Engineer: The target is bacterial aspartate 1-decarboxylase.

Target sequence: MGKIRLMHAKLHRVRVTEANVGYIGSITIDPQLLDRVGILPLEEVDIVNLNNGKRFSTYVFPGEAGTGEVCPNGGAALLCQPGDLLIIYAYEERDRSEVLQQGHHARVIVADENNQIKQFFHQTLIPTEEGKGVSFHSDEIILNGQPKNNPILSEN

Starting minibinder: MERRYRFSEEQLREDVRYFASLHRRHAAGDPAQQAAILRVFRYELGGQYEEALRLYRAFLRAR

Predicted starting complex, target first:
């Protein structure tokens, strides 16, 4: 039974406020967003730019609290422009057998146009009988104006 | 393995509300599923688990 990477935090549709090519490669993020979903400074995050389809990884610096700052730095700044919308994922490595026995929990925010929290919701994997699988549970996720919250058996 | 991030009191209450709601919606009358939810809750909150568990039990009693 191998190791898997599971998302534990997501910042959905945060908007780039500035791109700073001259700084050390990283992404600076308002710590209010980081704290809400449990992302530590220096943690590696994966990023999708919704405006150009580019994907990259970097690590997090905390910015100034309450400002809504989201600023790719260094090489990451070359992949973004102010105003671009990002999805930012943080993963943790888990043993698959551990997850089937103990489950998993992730936190998600959806940002408004000022990078303040518009929605916050949870996603969980709950062990099923004898820990041989998990059921997926989520709070409301707004997709095309409609909530979606369907459990899914994840083990094949 | 447990998560090492420490949540504020407000965040802790929000997490507790979610897990209590999950208990009511998914695991009512099912002790095995109730225990499974608590395992996720324990992993998630780590050193804050005992503090949060008291709130969790209070939320369930307050129906």
């Amino acid at each position: 039974m191998g190791k898997i990477r599971l998302m534990h935090a997501k910042l959905h549709r945060v908007r780039v406020t500035e791109a700073n090519v001259g700084y050390i490669g990283s992404i600076t993020i308002d710590p209010q967003l980081l704290d809400r979903v449990g992302i530590l400074p220096l943690e590696e995050v994966d990023i999708v730019n919704l405006n150009n389809g580019k994907r990259f990884s970097t690590y997090v610096f905390p910015g100034e609290a309450g400002t809504g700052e989201v600023c790719p730095n260094g090489g990451a700044a070359l992949l973004c422009q102010p105003g671009d919308l990002l999805i930012i994922y943080a993963y943790e490595e888990r043993d698959r057998s551990e997850v089937l026995q103990q489950g998993h929990h992730a936190r998600v925010i959806v940002a408004d146009e000022n990078n303040q929290i518009k929605q916050f919701f949870h996603q969980t994997l709950i062990p099923t009988e004898e820990g041989k699988g998990v059921s997926f549970h989520s709070d409301e996720i707004i997709l095309n104006g409609q909530p979606k919250n369907n459990p899914i058996l994840s083990e094949n | 393995m447990e998560r090492r991030y420490r949540f504020s009191e407000e965040q802790l209450r929000e997490d507790v509300r979610y897990f209590a709601s999950l208990h009511r919606r998914h695991a009512a009358g099912d002790p095995a599923q109730q225990a499974a939810i608590l395992r996720v809750f324990r992993y998630e909150l780590g050193g804050q688990y005992e503090e949060a568990l008291r709130l969790y039990r209070a939320f369930l009693r307050a129906r």

All structures and outcomes here come from comparing computed predictions, not from measurements.

What does L to H at binder position 22 do?

Analyst: Computed binding is essentially unchanged. L22, in the binder's first helix, rests against target H137, and histidine does the same, although binder I37 loses touch with target I126. Either side chain seems able to cover this spot. The starting design remains the current lead.

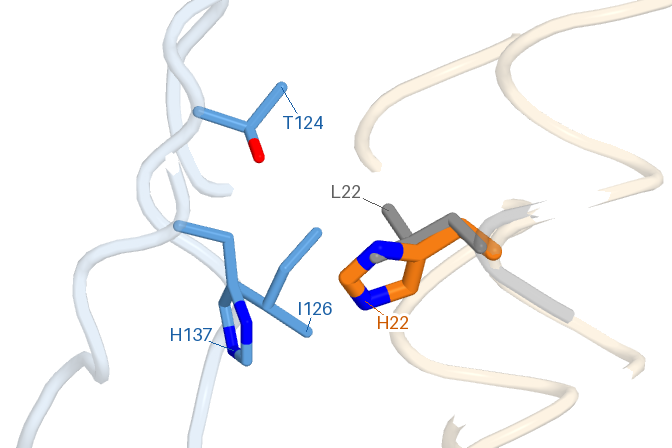
L to H at position 22, with the old side chain in gray, the new one in orange, and target T124, I126 and H137 in blue. Dashes in these pictures mark polar contacts in a single prediction; the text counts only contacts that most of the models share.

Engineer: And E to F at position 44, in the second helix?

Analyst: That is predicted to be very damaging. E44 hydrogen-bonds to target H105 and forms a salt bridge with target R107. With phenylalanine, no reliable bound arrangement emerges. The ring can make neither interaction, and its bulk may also be hard to accommodate.

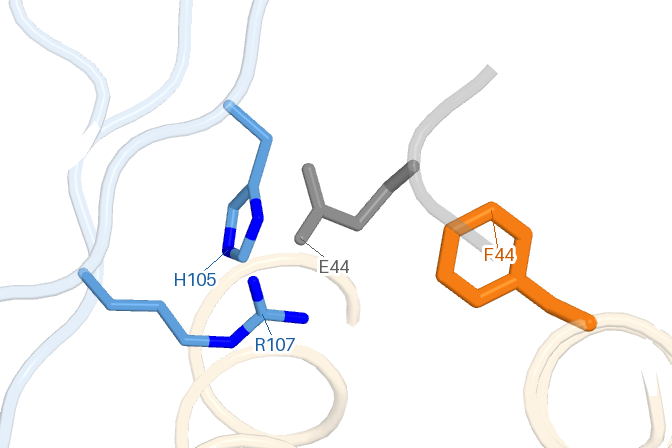
E to F at position 44, overlaid on the earlier pose beside target H105 and R107.

Engineer: What about R to A at position 3?

Analyst: This design is expected to be a weaker binder. From the binder's opening loop, R3 pairs with target E92 and hydrogen-bonds to the backbone of target H105, despite lying near the similarly charged target R107. The alanine version cannot be placed with confidence, so it is unclear whether losing those bonds is the cause.

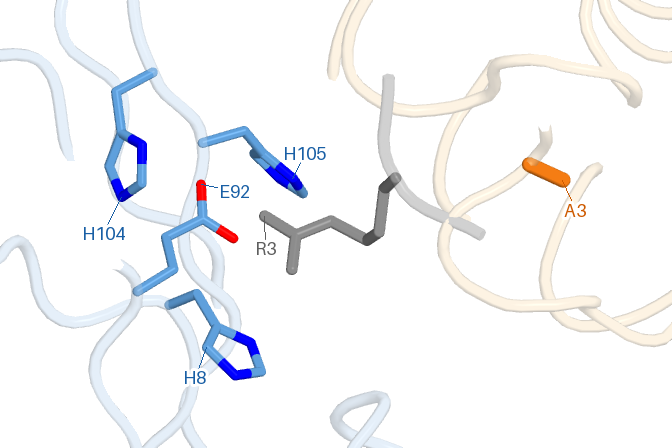
R to A at position 3, overlaid on the earlier pose near target E92, H104 and H105.

Engineer: How does Q to K at position 33 fare?

Analyst: Computed binding goes up, making this the current lead. Q33, in the second helix, hydrogen-bonds to the backbone of target P127, whereas lysine finds no lasting partner. Elsewhere, binder Q11 switches its hydrogen bond from the target's D35 backbone to its R36, binder Y43 gains one to target R94, and binder M1 meets target E98. The local contacts don't explain the gain, which may be indirect.

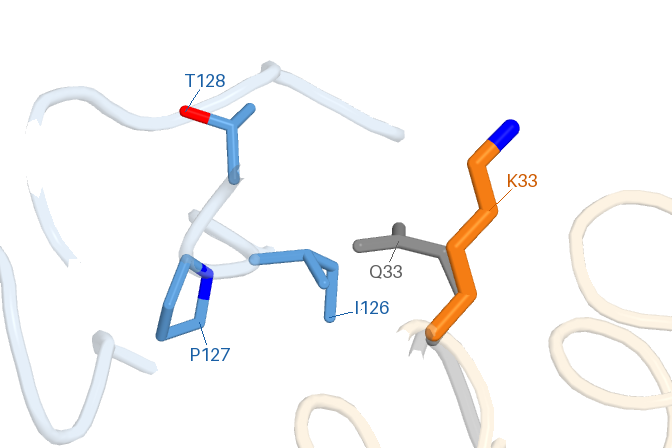
Q to K at position 33, near target I126, P127 and T128.

Engineer: With K33 carried forward, what does Y to W at position 18 do?

Analyst: It is predicted to be tolerated, with no clear gain. Y18, in the first helix, lies against target H122, T124 and D139 and hydrogen-bonds to that threonine. The larger tryptophan preserves all this and reaches target H137 and S138. However, binder R3 loses its salt bridge and hydrogen bond, and binder M1 leaves target E98, perhaps offsetting the wider coverage. The current lead keeps tyrosine.

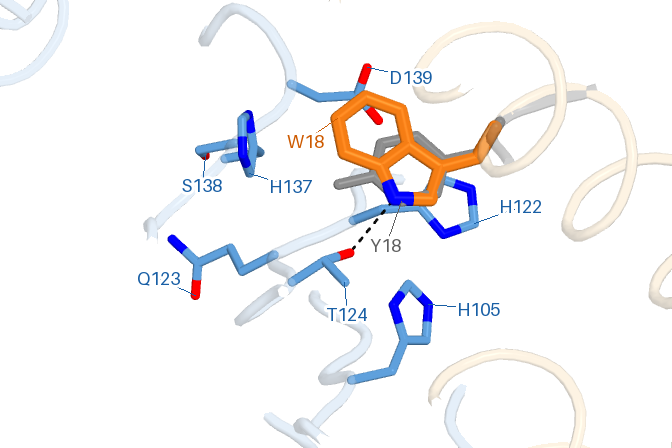
Y to W at position 18, among target H122, T124, H137, S138 and D139.

Engineer: And E to A at position 44?

Analyst: Computed binding goes down sharply. In the current lead, E44 bonds to target H105 and pairs with target R107, and the alanine design has no dependable placement. Excess bulk cannot be the problem, which suggests that this particular design relies on the glutamate's polar contacts.

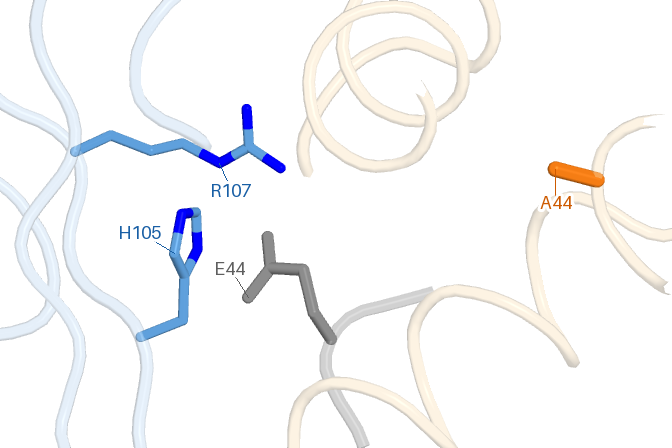
E to A at position 44, overlaid on the earlier pose beside target H105 and R107.

Engineer: What about Q to A at position 11, Y to W at position 18 and V to T at position 40 together?

Analyst: The combination is predicted to be advantageous and becomes the current lead. Binder A11 rests against target R36 in place of glutamine's hydrogen bond. Binder W18 spreads across target H105, H122, H137, S138 and D139 while bonding to target T124. In the second helix, T40 retains valine's packing against target G103 and I126, and its hydroxyl bonds to the backbone of target Q102. Binder R3 again loses its bonds, so they appear dispensable here. No single edit can take the credit.

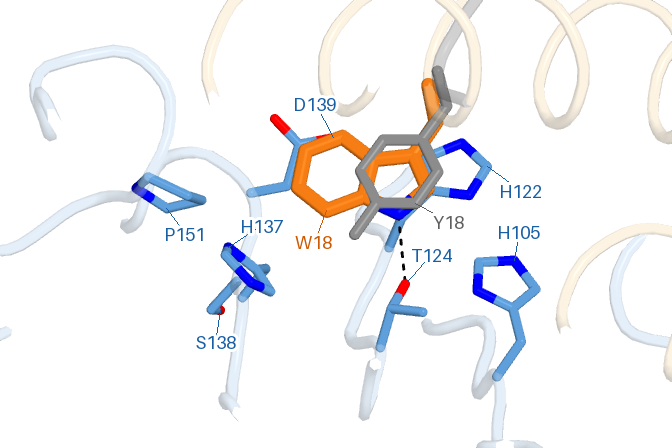
Y to W at position 18, with target H105, H122, T124, H137, S138 and D139.

Engineer: Keeping all three, what does Y to E at position 43 give?

Analyst: It is expected to give a weaker binder. Y43, in the second helix, hydrogen-bonds to target R94 and E98 and lies against both, as well as target Q102. Glutamate retains only the Q102 contact. Binder E44 regains a salt bridge to target R107 that the current lead lacks, but this apparently cannot replace the ring's reach and surface.

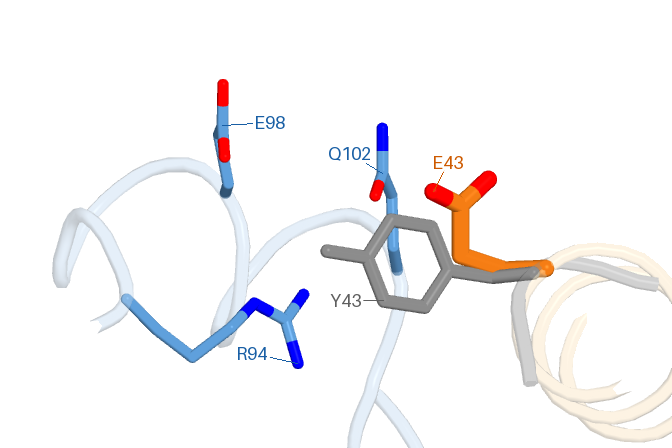
Y to E at position 43, near target R94, E98 and Q102.

Engineer: And D to Y at position 15?

Analyst: Computed binding goes down. D15, in the first helix, forms a salt bridge with target R107 and a hydrogen bond with target H105. Tyrosine merely leans on that histidine, and the binder's opening loop shifts its contacts. A negative charge probably suits this place beside arginine better than a neutral ring does.

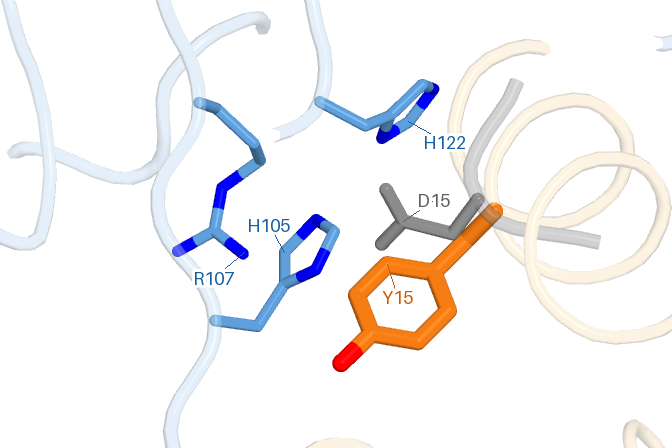
D to Y at position 15, beside target H105, R107 and H122.

Engineer: How about Y to A at position 5, R to Y at position 39 and Y to W at position 43?

Analyst: Together they are predicted to be very damaging. Binder Y5 lies against target P41 and P62, a favorable kind of pairing between aromatic and proline rings, while alanine only grazes target L40. Binder Y39 still touches target Q102 but lacks arginine's bond to the target Q101 backbone. Binder W43 retains some packing but lacks tyrosine's bonds to target R94 and E98. Any of these losses could contribute.

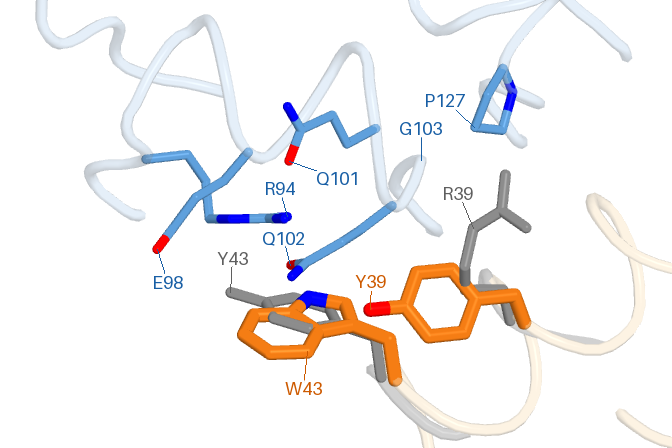
Y to W at position 43 and R to Y at position 39, with target R94, E98, Q101 and Q102.

Engineer: What follows from Y to R at position 5, F to M at position 7 and W to V at position 18?

Analyst: This design is expected to be a much weaker binder, and its position on the target is uncertain. It gives up the rings of binder Y5 on the target prolines, binder F7 on target G38 and R107, and binder W18 around target H122. Lost aromatic packing is a plausible cause, though the edits' shares cannot be separated here.

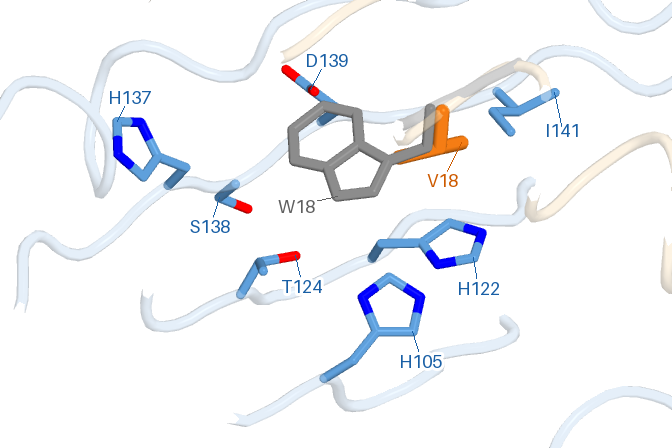
W to V at position 18, with target H105, H122, T124, H137 and D139.

Engineer: What about W to D at position 18 alone?

Analyst: Computed binding goes down steeply, and no convincing complex is predicted. Aspartate is far too small to span the target surface that tryptophan covers, and its charge might also be unwelcome near target D139.

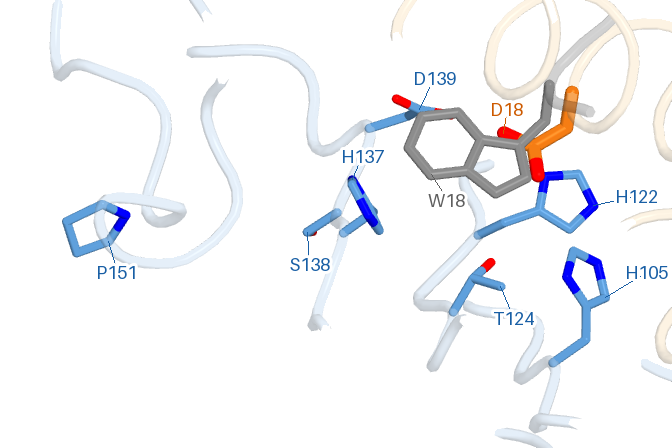
W to D at position 18, among target H122, T124, H137 and D139.

Engineer: And W to V at position 18 by itself?

Analyst: That too is predicted to be very damaging, again leaving the placement unresolved. Valine is hydrophobic, but offers neither a broad face for the target histidines nor a side-chain hydrogen bond for target T124. This edit suffices for a large loss, so the earlier combination says little about binder positions 5 and 7.

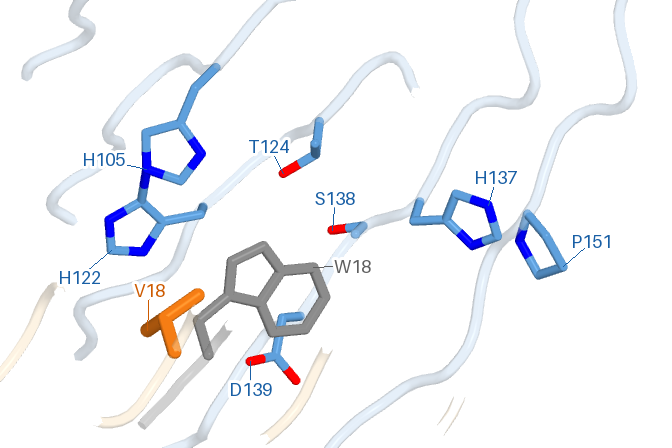
W to V at position 18, beside target H105, H122, T124 and H137.

Engineer: What does E to I at position 14 do?

Analyst: The design is expected to be a weaker binder. E14, in the first helix, touches target F120 and has a backbone hydrogen bond with target H122. Isoleucine keeps the packing but loses the bond, and binder E10 and A11 come away from target R36. A greasier neighbor for the phenylalanine apparently doesn't compensate.

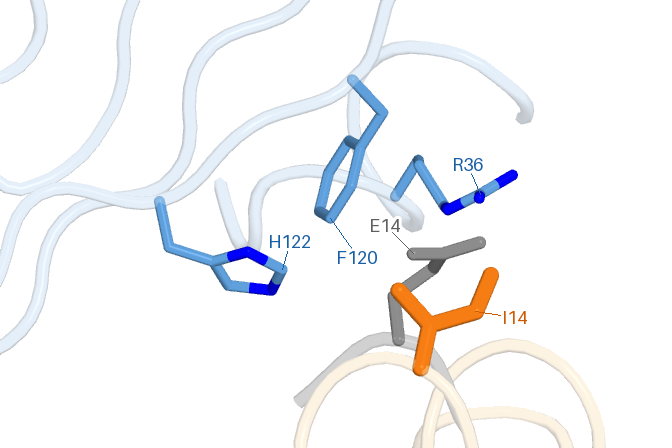
E to I at position 14, near target R36, F120 and H122.

Engineer: How does W to H at position 18 fare?

Analyst: Computed binding goes down a long way, with no trustworthy bound structure. Histidine is aromatic and can hydrogen-bond, but is shorter than tyrosine or tryptophan. It may be unable to reach target T124 while covering the surface from target H122 to D139.

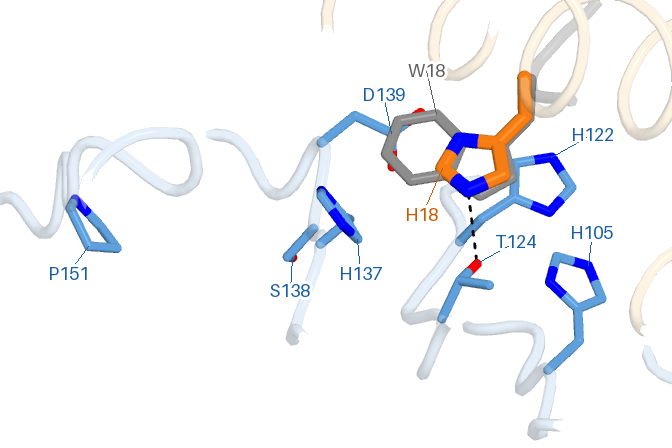
W to H at position 18, among target H122, T124, H137 and D139.

Engineer: And E to V at position 14?

Analyst: It is predicted to be damaging. Like isoleucine, valine stays against target F120 but loses the bond with target H122. Binder E10 leaves target R36, and binder Y5 moves from the target prolines to target D35 and G38. Both replacements branch close to the backbone, which may suit this helix less well than glutamate.

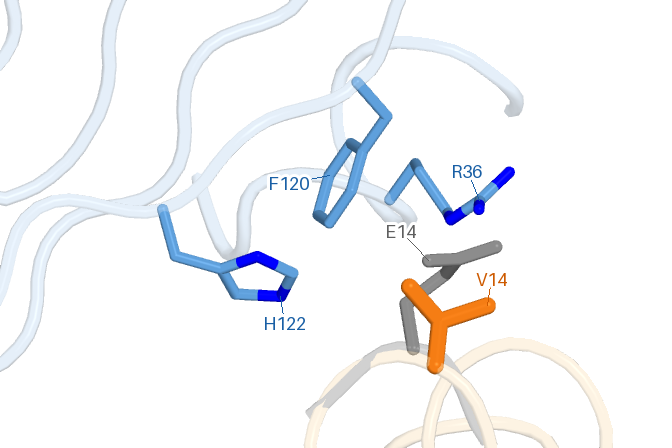
E to V at position 14, near target R36, F120 and H122.

Engineer: What about W to Q at position 18, H to T at position 26 and E to H at position 44?

Analyst: That design is expected to be a much weaker binder. Binder Q18 settles against target F120, F121 and H122, giving up tryptophan's bond to target T124 and its reach to target H137 through D139. Binder T26 touches target H137 as histidine does, and binder H44 hydrogen-bonds to target E92 and H105. The single edits make position 18 the likeliest cause, but this design doesn't isolate it.

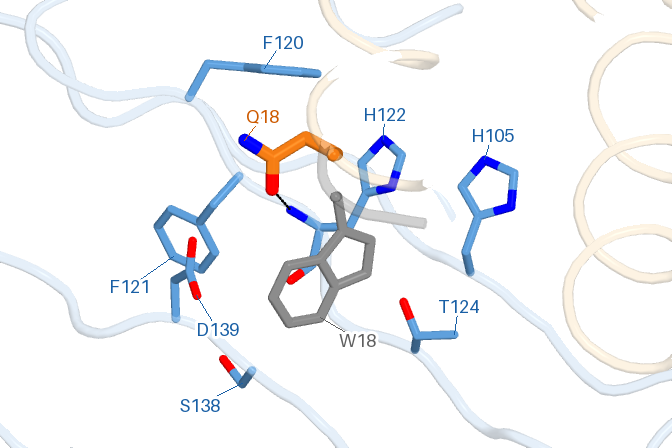
W to Q at position 18, with target F120, F121, H122 and T124.

Engineer: What does E to A at position 44 do in the current lead?

Analyst: Computed binding goes up substantially, and this design becomes the current lead. Before the edit, binder E44 has no salt bridge to target R107 and sits near the negatively charged target E92. Alanine removes that likely repulsion, fits against target H105 and makes a backbone hydrogen bond with target R107. Binder Y43 also gains a bond to target E92.

The same edit is predicted to be very damaging without binder A11, W18 and T40. Together, those edits seem to turn the glutamate from a support into a burden.

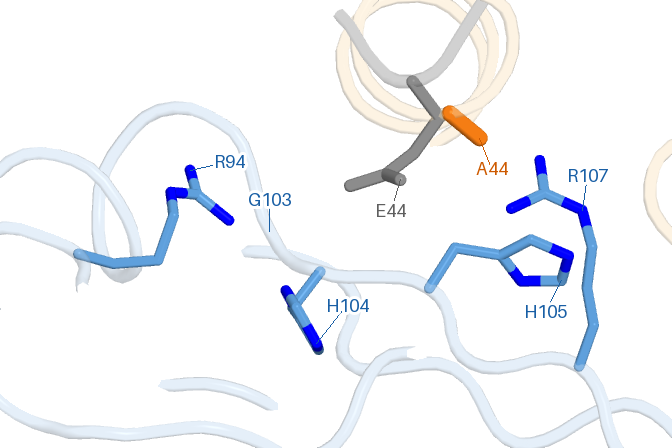
E to A at position 44, with target R94, H104, H105 and R107.

Engineer: With A44 kept, what about T to A at position 40?

Analyst: It is predicted to be damaging. Alanine preserves the bond between its backbone and that of target Q102, but loses threonine's hydroxyl bond and its packing against target G103, H104 and I126. Valine also makes that packing, so a lone methyl group probably leaves the site underfilled.

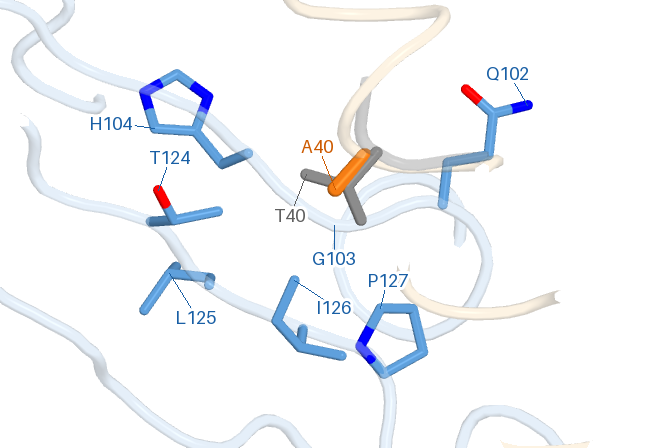
T to A at position 40, beside target Q102, G103, H104 and I126.

Engineer: Which design comes out best overall?

Analyst: The one with Q to A at position 11, Y to W at position 18, Q to K at position 33, V to T at position 40 and E to A at position 44. It is expected to be a much stronger binder than the start, and its interface is predicted with confidence.

Final sequence: MERRYRFSEEALREDVRWFASLHRRHAAGDPAKQAAILRTFRYALGGQYEEALRLYRAFLRAR

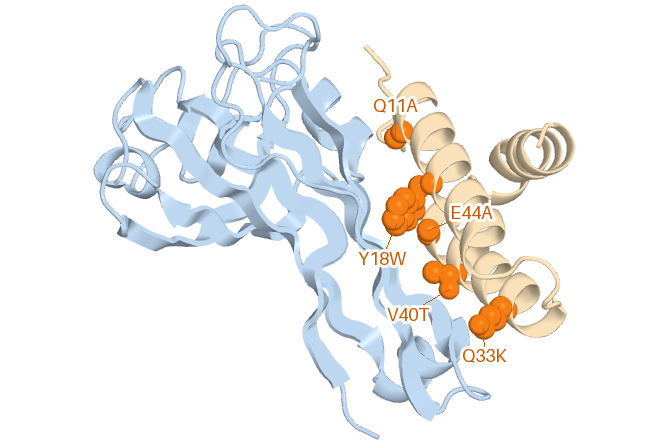
The whole final complex, with the target in pale blue, the binder in pale orange and side chains that differ from the start as orange spheres.

Engineer: What does this target want from a binder?

Analyst: In the binder's first helix, the predictions favor a large, hydrogen-bonding aromatic at position 18, over target H122, T124 and D139. Tryptophan and tyrosine fare similarly where directly compared. They also favor aspartate at 15, facing target R107, and glutamate at 14, beside target F120 and H122.

In the second helix, they favor threonine over alanine at 40, against target G103 and I126, and tyrosine at 43, against target R94. Alanine is preferred at 44, but only in the design carrying A11, W18 and T40. Lysine is favored at 33 without an evident contact. Binder Y5 and F7 add loop packing, though neither is tested alone.

The predictions argue against smaller side chains at binder position 18, isoleucine or valine at 14, tyrosine at 15 and glutamate at 43. They also favor judging a charge by its present neighbors: glutamate at 44 appears useful when paired with target R107 and costly when left beside target E92.